Nanobody mutations against a Triticinae disease resistance protein

The target is a disease resistance N-terminal domain-containing protein from Triticinae, the wheat group; the sequence may cover just one domain. The site spans two helical stretches and a short loop, mixing charged and hydrophobic side chains.

Target: MDHATGAMGSLILKLGELLKAEYKLQTRVKEDVKDLNRELESMQVALRKVGDVPRDKLDEQVKLWANEVRDLSYKIEDIIDKYLVQVMGTKPAVKPRKLKRLKKKMCGLFTEFMARRTPCHRR

Starting nanobody: QLQLVESGGGLVQAGGSMRLSCAASGTTSYYIMGWHRQAPGKQRELVAKIGSRYADYDDSVKGRFTISRDNTKNTVYLQMNSLKVEDTAVYYCAALLISNLSVAYWGQGTQVTVSS

Structure prediction before any mutation:
Amino acid sequence: MDHATGAMGSLILKLGELLKAEYKLQTRVKEDVKDLNRELESMQVALRKVGDVPRDKLDEQVKLWANEVRDLSYKIEDIIDKYLVQVMGTKPAVKPRKLKRLKKKMCGLFTEFMARRTPCHRR
Amino acid sequence: QLQLVESGGGLVQAGGSMRLSCAASGTTSYYIMGWHRQAPGKQRELVAKIGSRYADYDDSVKGRFTISRDNTKNTVYLQMNSLKVEDTAVYYCAALLISNLSVAYWGQGTQVTVSS
Repeated sequence: MDHATGAMGSLILKLGELLKAEYKLQTRVKEDVKDLNRELESMQVALRKVGDVPRDKLDEQVKLWANEVRDLSYKIEDIIDKYLVQVMGTKPAVKPRKLKRLKKKMCGLFTEFMARRTPCHRR
Repeated sequence: QLQLVESGGGLVQAGGSMRLSCAASGTTSYYIMGWHRQAPGKQRELVAKIGSRYADYDDSVKGRFTISRDNTKNTVYLQMNSLKVEDTAVYYCAALLISNLSVAYWGQGTQVTVSS
């Protein structure tokens, strides 16, 4: 849990700063960043409710889920990172569909963990 | 607030290698970190920049310079290989804000001198 919440926390801060940008973002990128930030904040709240359980007492399914969240958070951060570097001085090379695909994967992981209440589908 | 201190500069012969370090007084994890240089009589220019893991370079140094970072040490590095006399400059570490793409913090600079 700690490694997953750490990776998500770092990503949430980066997305929040990107949404404050004084320069123009591509519309699809901005929408996906907004959706991701909202979803990750909800996941962080949900994970705090589990965080009182020591890691060595969590079942194996939760440990595997936490690793997947951490790894996907790193992949999303890489795409955001690449976008930021290119906005600052090079031609855009980030494909908006790749971010959307990773966003959908993150939403699916959250839904699986929380026993599916409402689909995370804002596209 | 964030203090950046460069080290590792000095005198090196053309064709040689040098590694610069930039130690930060606090976390740099969500800044874009960069190295700039300023040759005598010239304007400061961006040499390399790095987000969390993705790096980008000025064309004049591609293939010769490598920027990297170690977030556990709050340190950014610039490995400079195949140095040329025209690489002679003061090298500055910089931390850029994502929100406005401006440098929020500069280091004091470290001199790199490449002799032929």

All structures and binding outcomes here are computed, and none is measured. Numbering runs sequentially along each chain, without an antibody scheme, and every mutation is in the binder.

At the start, the binder's CDR1 touches target Leu13. CDR2 faces the target's acidic Glu77, Asp78 and Asp81 and extends to Val85 and Met88, while CDR3 lies across both helical stretches and the loop.

1. Aspartate in place of Gly51, in CDR2, is predicted to be strongly deleterious. Glycine only grazes target Asp81, and the mutant cannot be placed reliably on the target. An added carboxylate may crowd and repel that acid. Glycine stays.

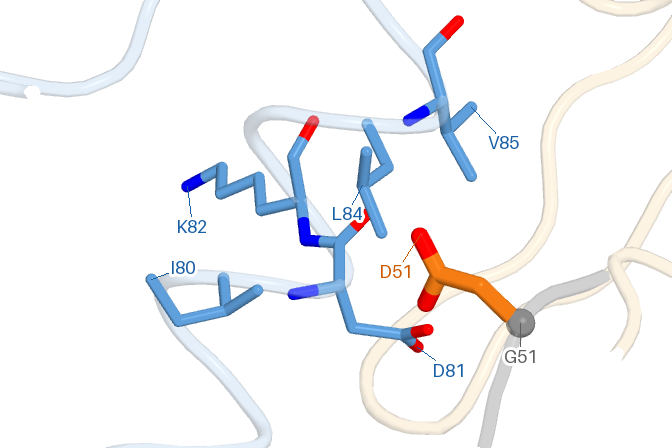
Aspartate (orange) in place of Gly51 (gray), laid onto the baseline pose, with target Asp81, Leu84 and Val85 (blue). Throughout, dashed lines are the polar contacts of just the one model drawn; only those that persist from model to model count as bonds in the text.

2. With arginine in place of Ser52, in CDR2, computed binding goes up. Serine hydrogen-bonds to target Lys14 and Glu77. Arginine instead forms salt bridges with Glu77 and Asp78 and rests against Tyr74, keeping the backbone hydrogen bond to Asp81. A long cation appears to suit this acidic patch, and the mutant becomes the baseline.

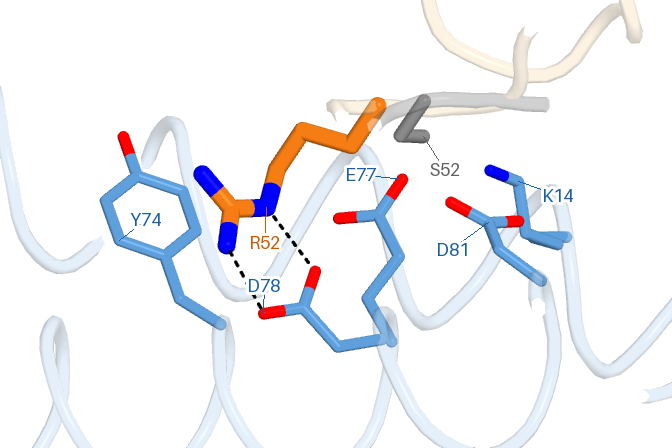
Arginine in place of Ser52, with target Lys14, Tyr74, Glu77 and Asp78.

3. Lysine in place of Arg52 underperforms in silico. It keeps the salt bridge to target Glu77 but loses Asp78 and Tyr74. Charge alone seems insufficient: arginine's broad guanidinium can span more partners than lysine's amine. Arginine stays.

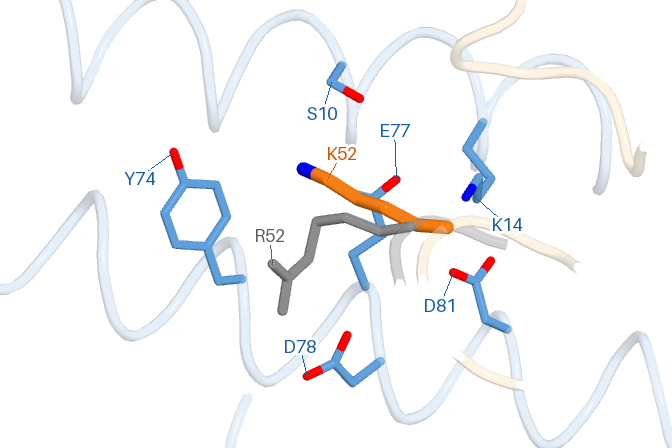
Lysine in place of Arg52, with target Tyr74, Glu77 and Asp78.

4. Aspartate in place of Tyr54, in CDR2, is predicted to be neutral. Tyrosine contacts target Lys82 and Val85 and hydrogen-bonds to Gln86. Aspartate retains only Lys82 and sits near the like-charged Asp78. Attraction to the lysine may offset the losses, but the mutation is not kept.

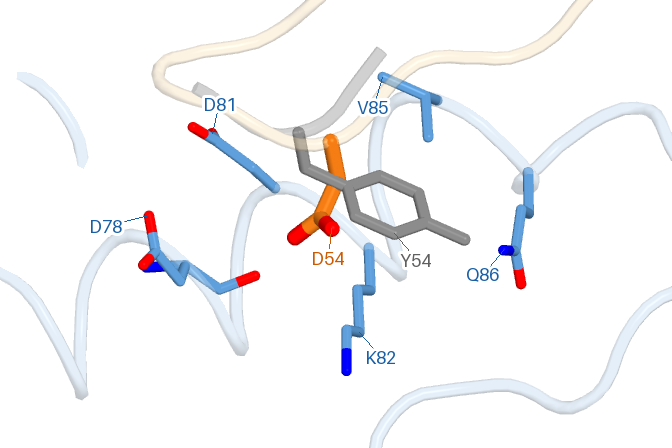
Aspartate in place of Tyr54, with target Asp78, Lys82, Val85 and Gln86.

5. Tyrosine in place of Lys49, in CDR2, leaves computed binding about level. The ring still meets target Met88 but gives up lysine's packing and hydrogen bond with Val85. Binder Leu101 picks up target Val87, perhaps compensating. The baseline is unchanged.

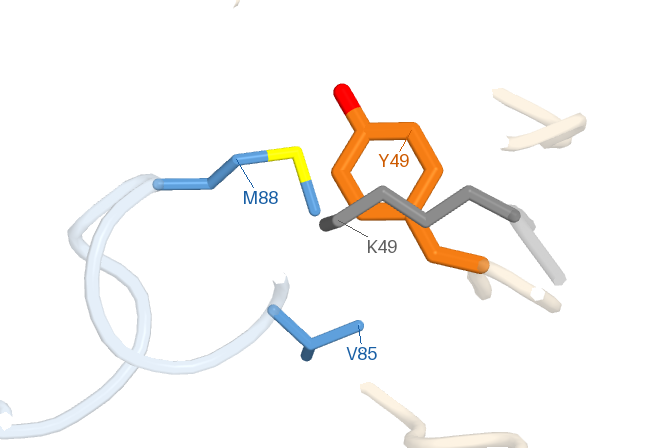
Tyrosine in place of Lys49, with target Val85 and Met88.

6. Tryptophan in place of Tyr54 is expected to reduce affinity sharply. Where tyrosine fits against target Lys82 and Val85, this mutant has no dependable binding geometry. The larger indole may not fit, and it is dropped.

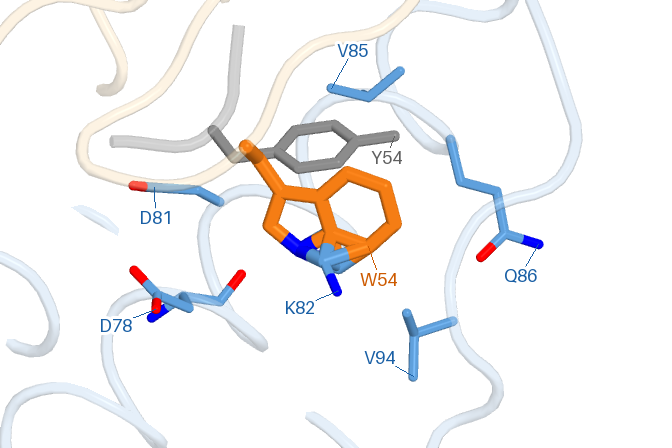
Tryptophan in place of Tyr54, with target Lys82, Val85 and Gln86.

7. Methionine in place of Ser99, in CDR3, performs much like the baseline in silico. Both residues touch target Lys20 and share a main-chain hydrogen bond with Glu22. The longer side chain finds no new partner, and serine stays.

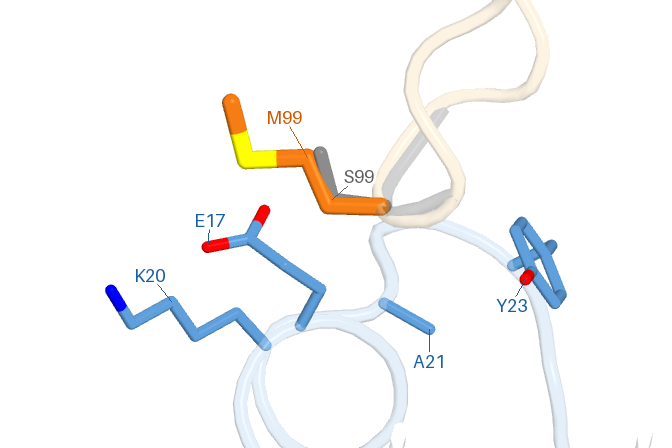
Methionine in place of Ser99, with target Glu17, Lys20 and Tyr23.

8. With tyrosine in place of Arg52, computed binding goes down steeply. No trustworthy pose emerges, plausibly because a rigid, uncharged ring cannot replace the salt bridges to target Glu77 and Asp78. Arginine is retained.

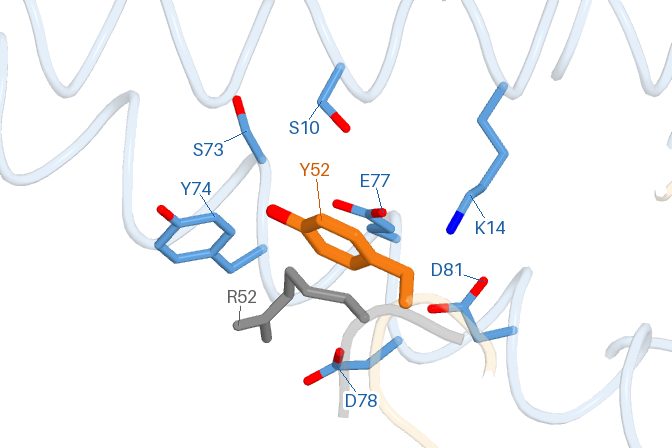
Tyrosine in place of Arg52, laid onto the baseline pose, with target Tyr74, Glu77 and Asp78.

9. Arginine in place of Ser29, in CDR1, is predicted to be neutral. Serine hardly reaches the target, whereas arginine touches its Ser10 and pairs with Glu77 while approaching the positive Lys14. Attraction and repulsion may cancel, and serine remains.

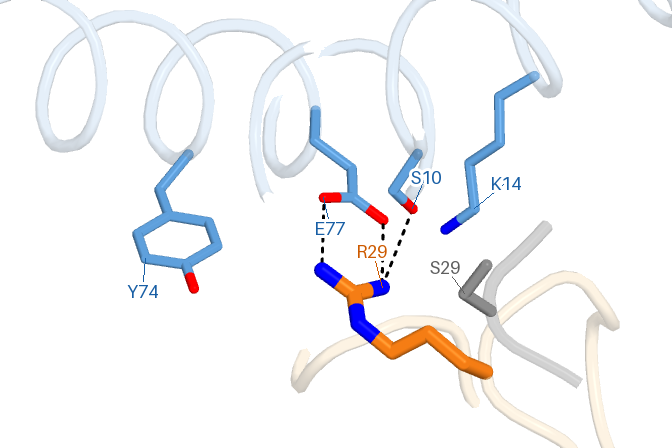
Arginine in place of Ser29, with target Ser10, Lys14 and Glu77.

10. Arginine in place of Asn100, in CDR3, is expected to enhance affinity. Asparagine merely lies against Glu22 in the target loop. Arginine preserves that contact and adds a salt bridge, the likely source of the gain. It joins Arg52 in the baseline.

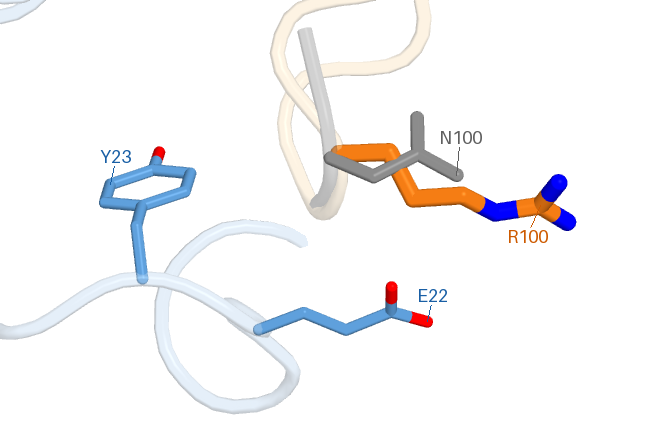
Arginine in place of Asn100, with target Glu22 and Tyr23.

11. With leucine in place of Gly51, the modelled interface deteriorates. Leucine gains packing against target Asp81 and Leu84, but its neighbours rearrange. Binder Arg52 leaves target Tyr74, nears Lys14 and trades its backbone hydrogen bond to Asp81 for a salt bridge, while binder Tyr54 loses target Val85. Together with the aspartate result, this suggests little room for a side chain. Glycine stays.

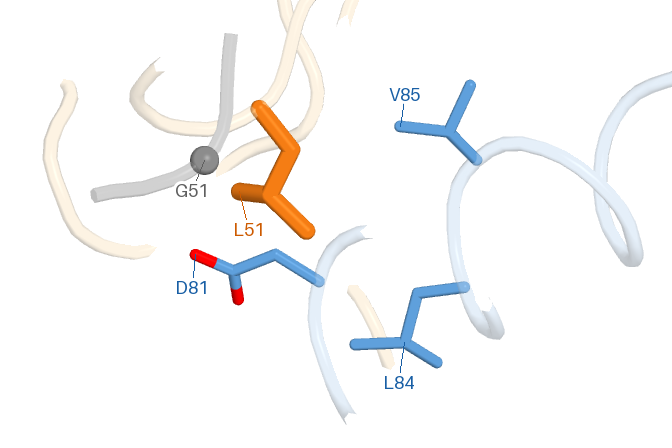
Leucine in place of Gly51, with target Asp81, Leu84 and Val85.

12. Tyrosine in place of Leu101, in CDR3, makes little difference to computed binding. Both cover target Tyr23 and Met88. Tyrosine exchanges contact with target Val87 for a hydrogen bond to the Leu84 backbone, apparently an even trade, and is not adopted.

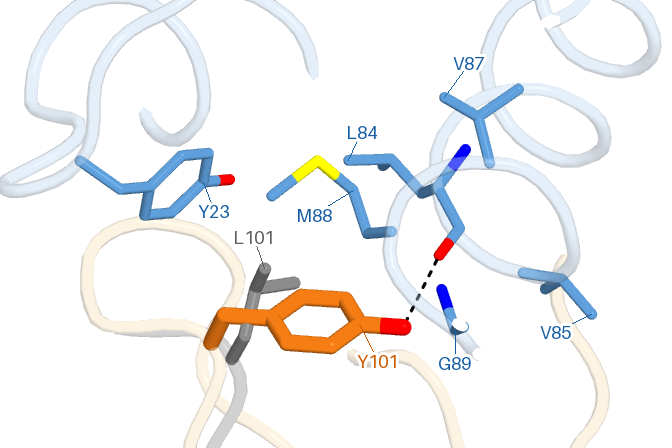
Tyrosine in place of Leu101, with target Tyr23, Leu84, Val87 and Met88.

13. Threonine in place of Ala55, in CDR2, outperforms the baseline in silico. Neither residue holds a steady target contact, but the pose shifts. Binder Arg100 and Leu101 reach target Lys24, and Leu101 also meets Ala21. Meanwhile CDR3 loses backbone hydrogen bonds to target Glu22 and Tyr23, and some packing against Glu22. These contacts do not clearly explain the gain, which may be indirect. Threonine is carried forward.

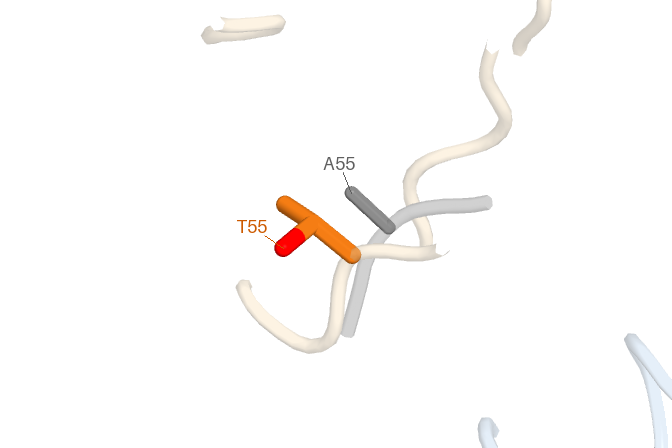
Threonine in place of Ala55, with no target residue near enough to draw.

14. With leucine in place of Tyr54, the modelled interface improves. Leucine keeps target Lys82 and Val85 and releases Asp81. Elsewhere, binder Ser29 gains target Ser10 and Leu13, and binder Leu97 gains target Glu17, although the losses include the salt bridge from Arg52 to target Glu77. Given the aspartate and tryptophan results, a compact hydrophobic residue may let the nanobody settle better. This mutant becomes the baseline.

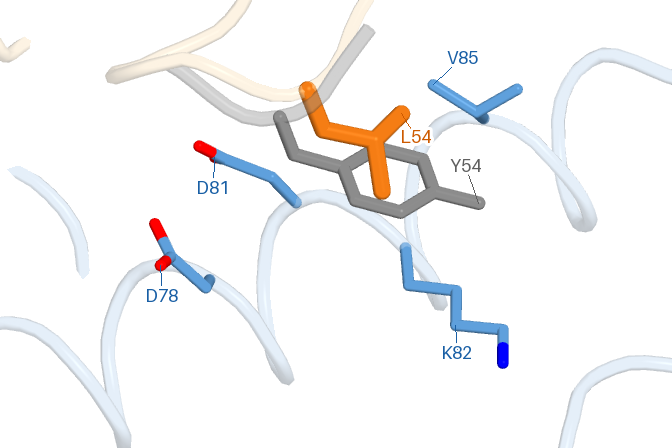
Leucine in place of Tyr54, with target Asp81, Lys82 and Val85.

15. Histidine in place of Ser99 is predicted to be severely deleterious. It retains the hydrogen bonds that serine now makes to target Glu17 and the Glu22 backbone, along with the Lys20 contact. However, binder positions 99 and 97 stop packing against target Glu17, and binder Ser29 loses target Leu13. Since methionine is tolerated on an earlier baseline, ring shape may matter more than size, but the contacts hardly explain so large a drop. Serine stays.

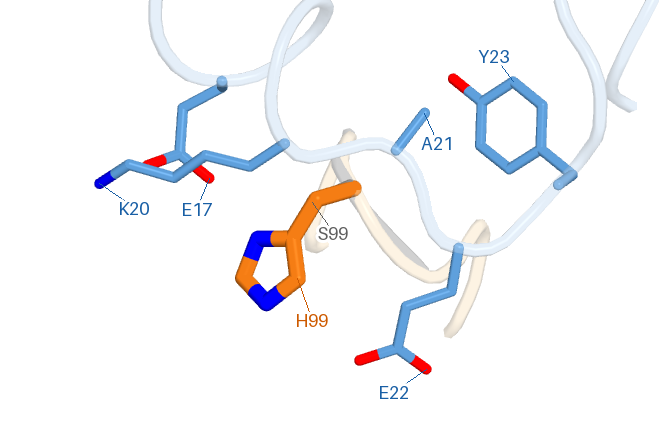
Histidine in place of Ser99, with target Glu17, Lys20 and Glu22.

16. Arginine in place of Ser29, tried on the current baseline, underperforms in silico. Serine now hydrogen-bonds to target Ser10 and touches Leu13. Arginine only leans on Ser10, without its earlier bridge to Glu77. The once-neutral mutation probably costs more because serine now has contacts to lose, and it is discarded.

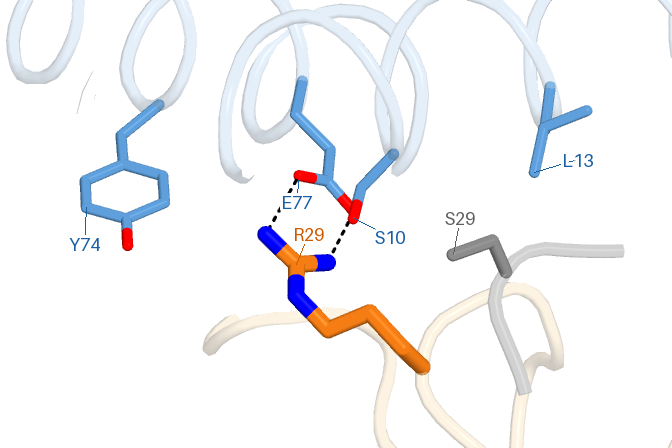
Arginine in place of Ser29, with target Ser10, Leu13 and Glu77.

17. With tryptophan in place of Asp56, in CDR2, computed binding goes down. The indole keeps target Val85 and adds Met88, but binder Lys49 loses Met88 and binder Leu54 loses Val85. Despite some new contacts elsewhere, the bulky ring seems to displace its neighbours. Aspartate stays.

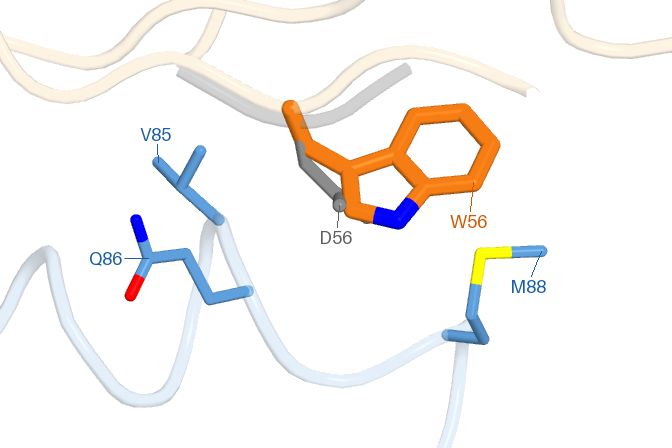
Tryptophan in place of Asp56, with target Val85, Gln86 and Met88.

The best design is mutant 14, carrying Arg52, Leu54, Thr55 and Arg100. It far outperforms the starting nanobody in silico, and its interface is predicted with confidence.

Final nanobody: QLQLVESGGGLVQAGGSMRLSCAASGTTSYYIMGWHRQAPGKQRELVAKIGRRLTDYDDSVKGRFTISRDNTKNTVYLQMNSLKVEDTAVYYCAALLISRLSVAYWGQGTQVTVSS

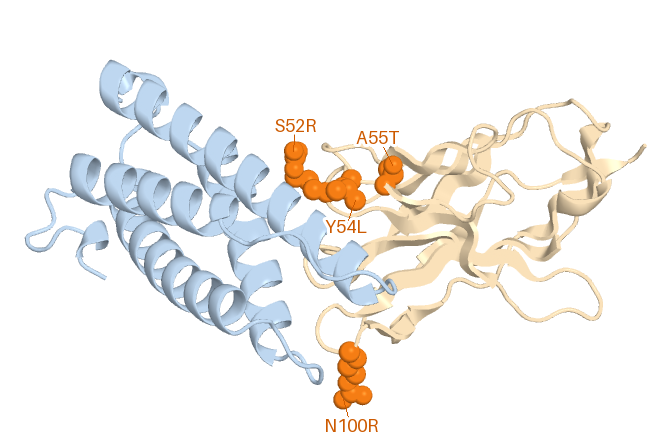
The final complex, with the target pale blue, the binder pale orange and the side chains that differ from the start as orange spheres.

Against this target, the predictions favor arginine at binder position 52, facing target Tyr74, Glu77 and Asp78, and at position 100, facing target Glu22. They also favor a compact hydrophobic residue at 54, glycine at 51, serine at 29 and 99 and, for unclear reasons, threonine at 55. Binder Ile32, Leu96, Ile98 and Leu101 cover the target's hydrophobic surface around Leu18, Tyr23, Leu84 and Met88, though only Leu101 is varied here, and it tolerates tyrosine.

The predictions disfavor aspartate or leucine at binder position 51, lysine or tyrosine at 52, tryptophan at 54 or 56, histidine at 99, and arginine at 29 once serine engages there. A larger side chain that adds contacts of its own can still lower computed binding when its neighbours lose theirs.